Designing a nanobody against a Cro/Cl family transcriptional regulator

Target, a Cro/Cl family transcriptional regulator from Betaproteobacteria: MQLKEYCAHERGRQRAIAEKIGIAYAYMNQIVTGHRPIPIEYCASIELATDGEVTRQEMRPDDWHKIWPELAG

Starting nanobody, numbered sequentially along the chain: QVQLQESGGGLVQAGGSLRLSCAASGRISSIVTLGWYRQAPGKERELVATIFLLGLINYADSVRGRFTIARDNAKNTVYLQMNSLNPEDTAVYYCNALQEDDSSGGIDAYWGQGTQVTVSS

Predicted structure:
Amino acid sequence: MQLKEYCAHERGRQRAIAEKIGIAYAYMNQIVTGHRPIPIEYCASIELATDGEVTRQEMRPDDWHKIWPELAG
Amino acid sequence: QVQLQESGGGLVQAGGSLRLSCAASGRISSIVTLGWYRQAPGKERELVATIFLLGLINYADSVRGRFTIARDNAKNTVYLQMNSLNPEDTAVYYCNALQEDDSSGGIDAYWGQGTQVTVSS
């Protein structure tokens, strides 16, 4: 599912991810609500923090295959 | 702009070893991955190995255990140590860099000109 959708299912999810990956809540909110692709350096950590509910492919649908070619398949 | 210069290719007998080098220059800030791809005659370009800025490494199954990728951040250089080479490893090997654009968050890809590796039986 998309990160914005995941965070909207339950209050506190966004804060929990921010704490797990070690970034400020305000920056996490920019990531969740922004129009830019989710920064590559956080994609794997976010996937792990959501127990795989939000995948790297879902976070970067237009270019994941260039970034993580090992996931093709 | 990022420039990539490969070196270290050549002819080697089966069972032998080669070490490829790729030096990155230019605007190298925000490079998120460096890697090696290869293309054999009549085949599509395929992944060999990638290394992330944070150290995560991935290998194609066909080279796992035989090839090792390493990054020297001080020299902005990536290496591919190729051991136990066989004729199926014969290809042009290309260095690849992915750079994350700070303004858009998109990806810019850069490629070297390639270096030939030929493994004789």

Every structure and binding outcome here is a computed prediction, not a measurement.

1. Problem: If L54P is introduced into the starting design, does predicted binding go down? Solution: No, it holds about steady. Neither leucine nor proline at this CDR2 position gives the binder a reliable placement on the target, so there are no contacts to compare. The starting design remains the incumbent.

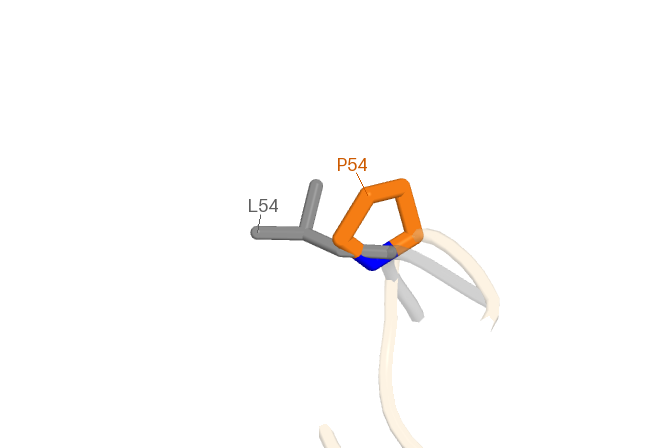
L54P, with the old binder laid onto the new pose and no target residue near enough to draw; close-ups show old side chains in gray, new ones in orange and target residues in blue. Here and below, any dashes link polar atoms that lie close in one sampled model; only those that persist from model to model count as bonds in the text.

2. Problem: Would D102N+S104T be preferred over the incumbent for engaging the target? Solution: Yes, it is predicted to bind better. A credible pose emerges, in which CDR3's Asn102 makes a backbone hydrogen bond with target Arg36, while binder Thr104 grazes target Arg36 and Pro37. Neither edit can be credited alone, and both are carried forward.

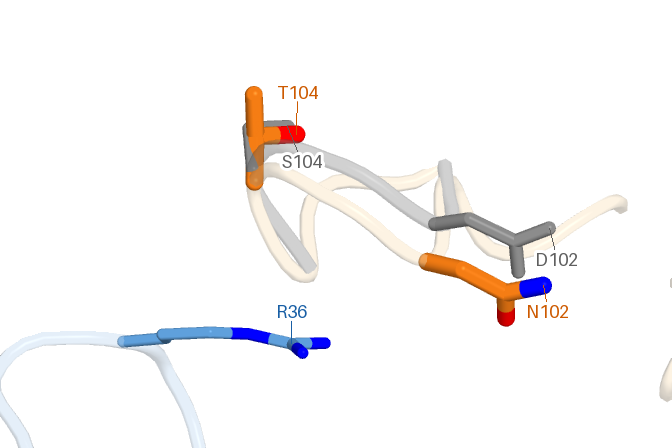
D102N+S104T beside target Arg36.

3. Problem: How does N102D+G105T alter the way the binder recognises the target? Solution: Predicted recognition worsens. In the incumbent, CDR3's Asn102 and Gly105 make backbone hydrogen bonds with target Arg36 and Arg60, respectively; the variant has no dependable pose. Branched threonine may hinder a loop shape that glycine allows, but the restored aspartate could also be responsible. Both edits are dropped.

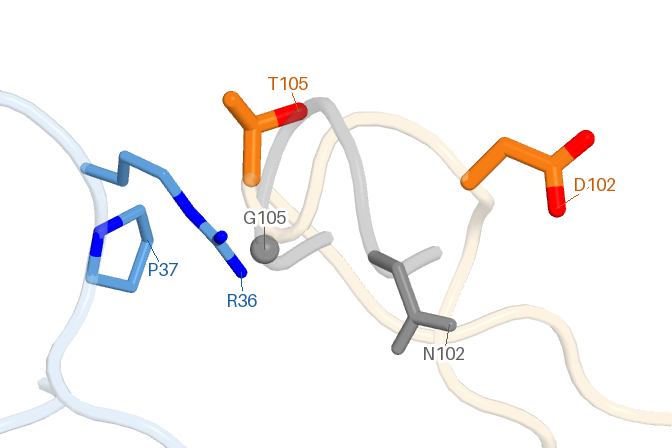
N102D+G105T laid onto the earlier design's pose, with target Arg36 and Pro37.

4. Problem: In what direction, if any, would A109E move binding? Solution: Upward, by prediction. CDR3's Ala109 has no lasting contact with the target, whereas glutamate forms a salt bridge with target Lys66. The longer, negatively charged side chain probably helps by reaching a positive charge that alanine leaves unused. This design becomes the incumbent.

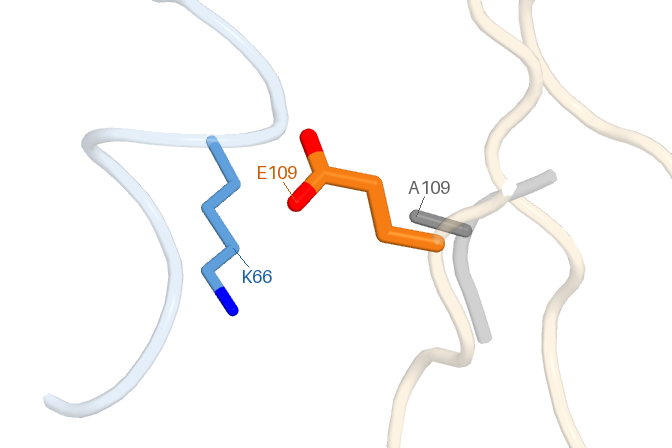
A109E beside target Lys66.

5. Problem: What is the net effect on binding when the incumbent receives S103R? Solution: Essentially none is predicted. Serine and arginine at this CDR3 position both only brush target Arg36, so the added length and charge find no evident partner. The incumbent stays.

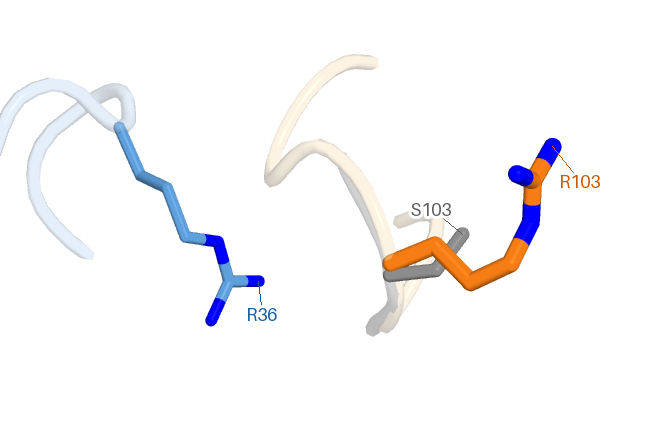
S103R beside target Arg36.

6. Problem: Does E100Q bring about stronger binding than the incumbent's? Solution: No, modelled binding weakens. CDR3's Glu100 forms a salt bridge with target Arg60, rests against target Ile40 and hydrogen-bonds to its backbone. Glutamine keeps the Ile40 contacts and adds a hydrogen bond to the backbone of target Ile38, but cannot form the salt bridge. Binder Val32 gains packing on target Ile40, while binder Asn102 loses its bond with target Arg36. The charge apparently matters more than the new contacts, so glutamate stays.

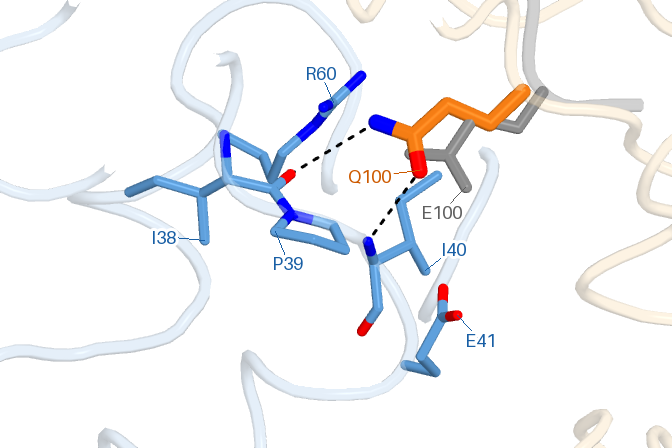
E100Q with target Ile38, Pro39, Ile40, Glu41 and Arg60.

7. Problem: If L54P+I107G is introduced, does predicted binding go down? Solution: Yes, it drops steeply, and the pose becomes uncertain. In the incumbent, CDR2's Leu54 has no consistent target contact, but CDR3's Ile107 lies against target Asp63, Lys66 and Ile67. Removing that hydrophobic side chain is the likelier cause, although proline's effect on this incumbent is not tested separately. Neither edit is kept.

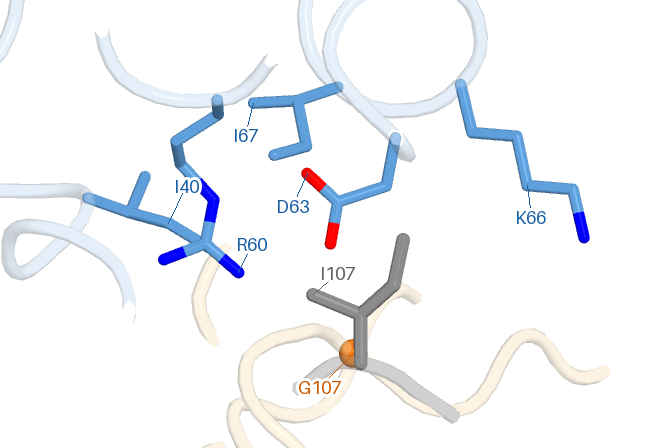
I107G laid onto the earlier design's pose, with target Ile40, Arg60, Asp63, Lys66 and Ile67.

8. Problem: Would V32A be preferred over the incumbent for engaging the target? Solution: Yes, it is expected to bind better. CDR1's Val32 only skims target Ile40, yet the smaller alanine packs against it. In CDR2, Phe52 gains packing on target Ile40 and Leu54 on target Glu41, though binder Ile107 loses its packing on target Ile67. Trimming the side chain seems to let the surfaces settle closer. V32A is carried forward.

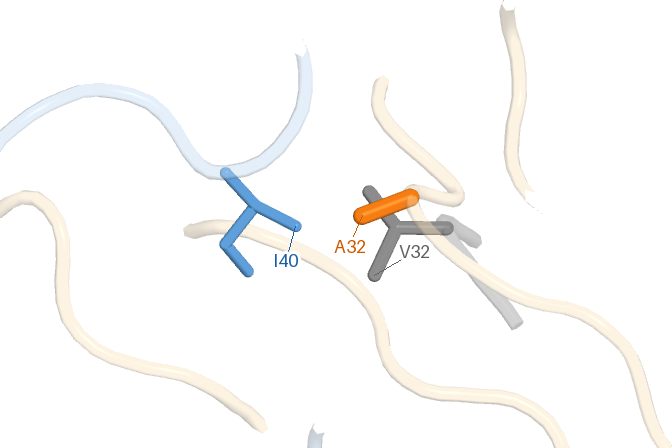
V32A beside target Ile40.

9. Problem: How does I28T alter recognition of the target? Solution: Predicted recognition is about unchanged. Neither isoleucine nor threonine at this CDR1 position holds a contact with the target, which probably explains why the change in polarity matters little. The incumbent stays.

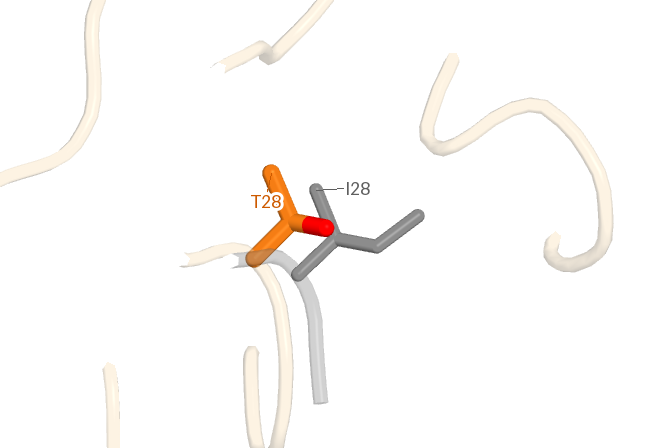
I28T, with no target residue near enough to draw.

10. Problem: In what direction, if any, would S30G+L54G move binding? Solution: Predicted binding moves upward. CDR1 position 30 makes no stable target contact either way. In CDR2, Gly54 only grazes target Glu41, where leucine was packed, and neighbouring Leu53 takes over that packing. Binder Glu100 also gains a salt bridge with target Arg36. The glycines may let the loops adjust, though their contributions cannot be separated. Both join the incumbent.

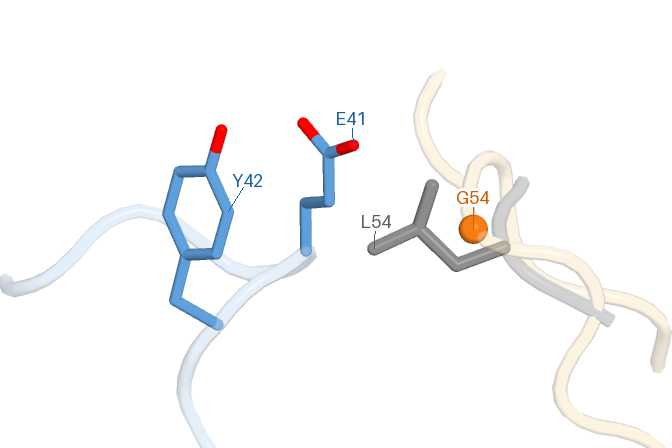
L54G with target Glu41 and Tyr42.

11. Problem: What is the net effect of G105Y+G106I on binding? Solution: A large predicted loss. In CDR3, Tyr105 keeps glycine's backbone hydrogen bond with target Arg60 and adds packing on target Arg36, Pro37 and Pro39, while Ile106 loses glycine's faint touch on Arg60. Elsewhere, binder Tyr37 comes off target Pro69, binder Leu53 comes off target Glu41, and binder Glu100 loses its salt bridge with target Arg36. Bulk at either position or both may unsettle the wider fit. The glycines stay.

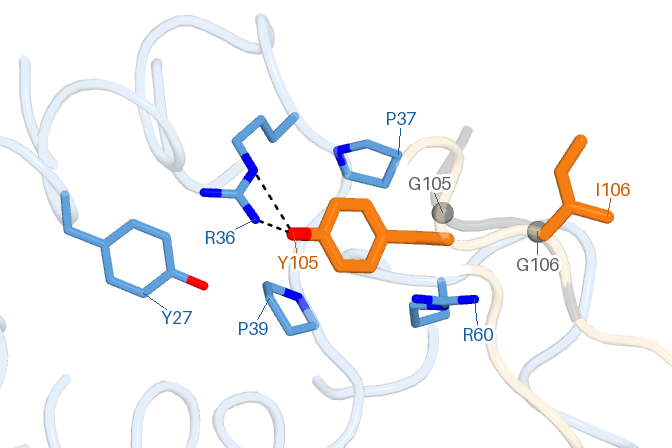
G105Y+G106I with target Tyr27, Arg36, Pro37, Pro39 and Arg60.

12. Problem: Does A32G bring about stronger binding than the incumbent's? Solution: No, computed binding weakens. Without alanine's methyl group, this CDR1 position no longer packs against target Ile40, and binder Glu100 loses its salt bridge with target Arg36. Valine appears too large here and glycine too small, so alanine is retained.

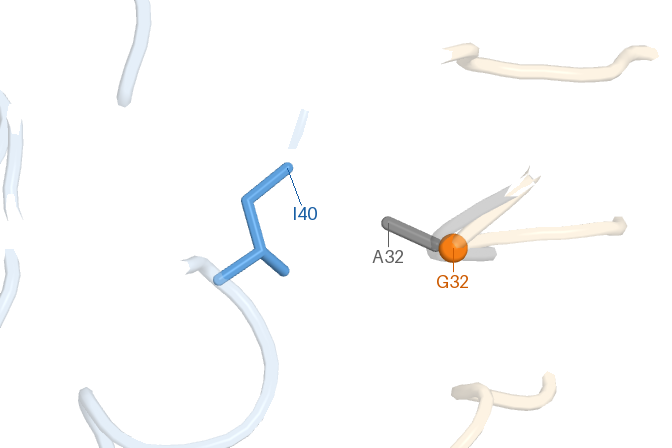
A32G beside target Ile40.

13. Problem: If T33V+L98F is introduced, does predicted binding go down? Solution: No, it stays roughly level. CDR1's Thr33 lightly touches target Ile40, and valine adds only a similar touch on target Ile67. CDR3's Leu98 packs against target Lys66 and Ile67, but phenylalanine keeps only Lys66. The edits may each matter little, or they may cancel. Neither is adopted.

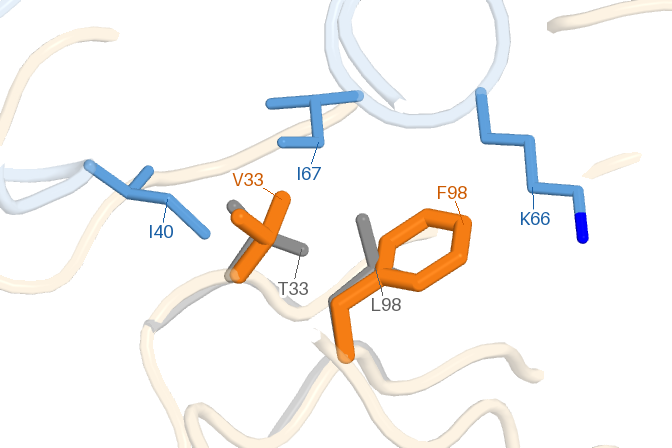
T33V+L98F with target Ile40, Lys66 and Ile67.

14. Problem: Would G105S be preferred over the incumbent for engaging the target? Solution: No, the incumbent is predicted to bind better. This CDR3 position trades its backbone hydrogen bond with target Arg60 for packing on target Pro37. Binder Asn102 gains a hydrogen bond to target Arg36, but the salt bridges from binder Glu100 to target Arg36 and binder Glu109 to target Lys66 disappear. Designs with threonine or tyrosine here also fare worse, albeit with companion edits, suggesting that the loop benefits from glycine's small size or backbone freedom. Glycine stays.

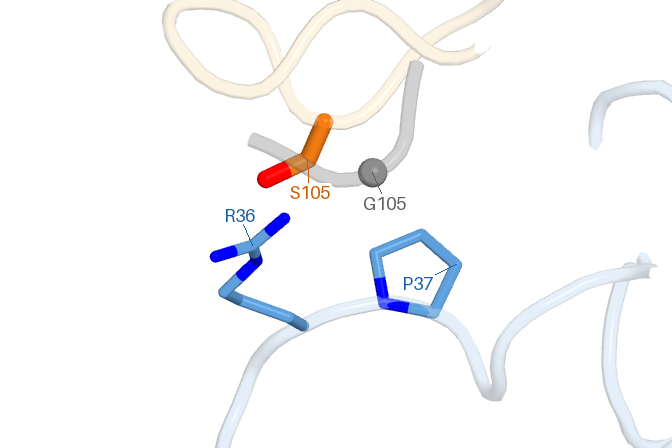
G105S with target Arg36 and Pro37.

15. Problem: How does S103R, applied to the present incumbent, alter recognition of the target? Solution: Predicted recognition improves. As in design 5, where the edit makes little difference, both serine and arginine in CDR3 merely brush target Arg36. The binder has since acquired V32A and S30G+L54G, so context may matter, but the contacts do not explain the gain. S103R is carried forward.

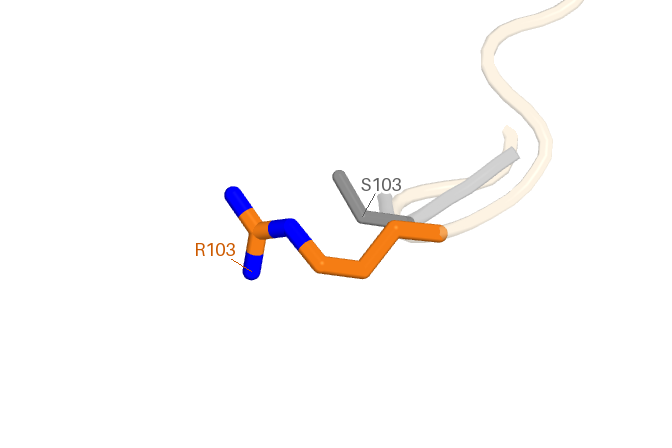
S103R, with no target residue near enough to draw.

16. Problem: In what direction, if any, would L98W move binding? Solution: Sharply downward, by prediction. CDR3's Leu98 packs against target Ile67, whereas tryptophan only skims target Lys66. The pose shifts, taking binder Ala32 and Phe52 off target Ile40 and binder Leu47 off target Pro69. Since phenylalanine is tolerated alongside T33V, the larger double ring probably exceeds the available space. Leucine stays.

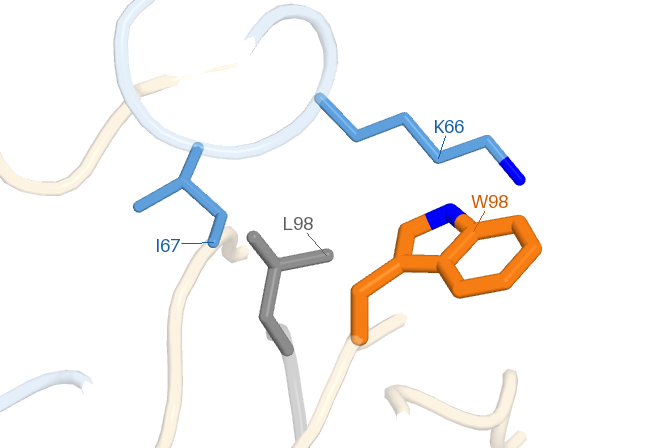
L98W with target Lys66 and Ile67.

The best overall is design 15, which carries S30G+V32A+L54G+D102N+S103R+S104T+A109E. It has a confidently modelled interface and is predicted to bind far better than the starting design.

Final sequence: QVQLQESGGGLVQAGGSLRLSCAASGRISGIATLGWYRQAPGKERELVATIFLGGLINYADSVRGRFTIARDNAKNTVYLQMNSLNPEDTAVYYCNALQEDNRTGGIDEYWGQGTQVTVSS

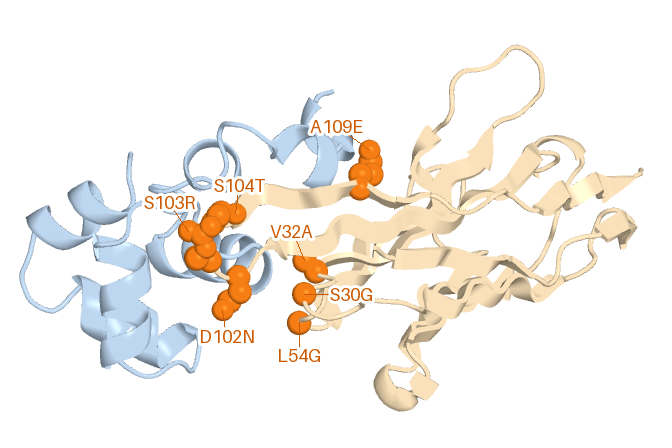
The whole final complex, with the target pale blue, the binder pale orange and side chains that differ from the start as orange spheres.

The predictions favor a binder that covers this target's hydrophobic residues with closely fitting side chains. Binder Ala32 and Phe52 meet target Ile40, with Phe52 also reaching target Ile67 and Trp68. Binder Leu98 rests on target Ile67, framework Leu47 on target Pro69, and binder Ile107 on target Asp63 and Lys66. CDR2's Leu53 packs against target Glu41, and its Asn58 hydrogen-bonds to target Glu70. Of these, binder positions 47, 52, 53 and 58 are never varied, so their preferences are untested.

The predictions also favor acidic side chains facing the target's positive charges: binder Glu100 for target Arg36 and Arg60, and binder Glu109 for target Lys66. Binder Asn102 and Gly105 add backbone hydrogen bonds with those arginines. The changes to avoid are neutralising the binder's Glu100, moving its position 32 to valine or glycine, giving position 105 a side chain, placing tryptophan at 98 and, probably, stripping the side chain from 107. New local contacts are not favored when they cost the salt bridges and packing elsewhere.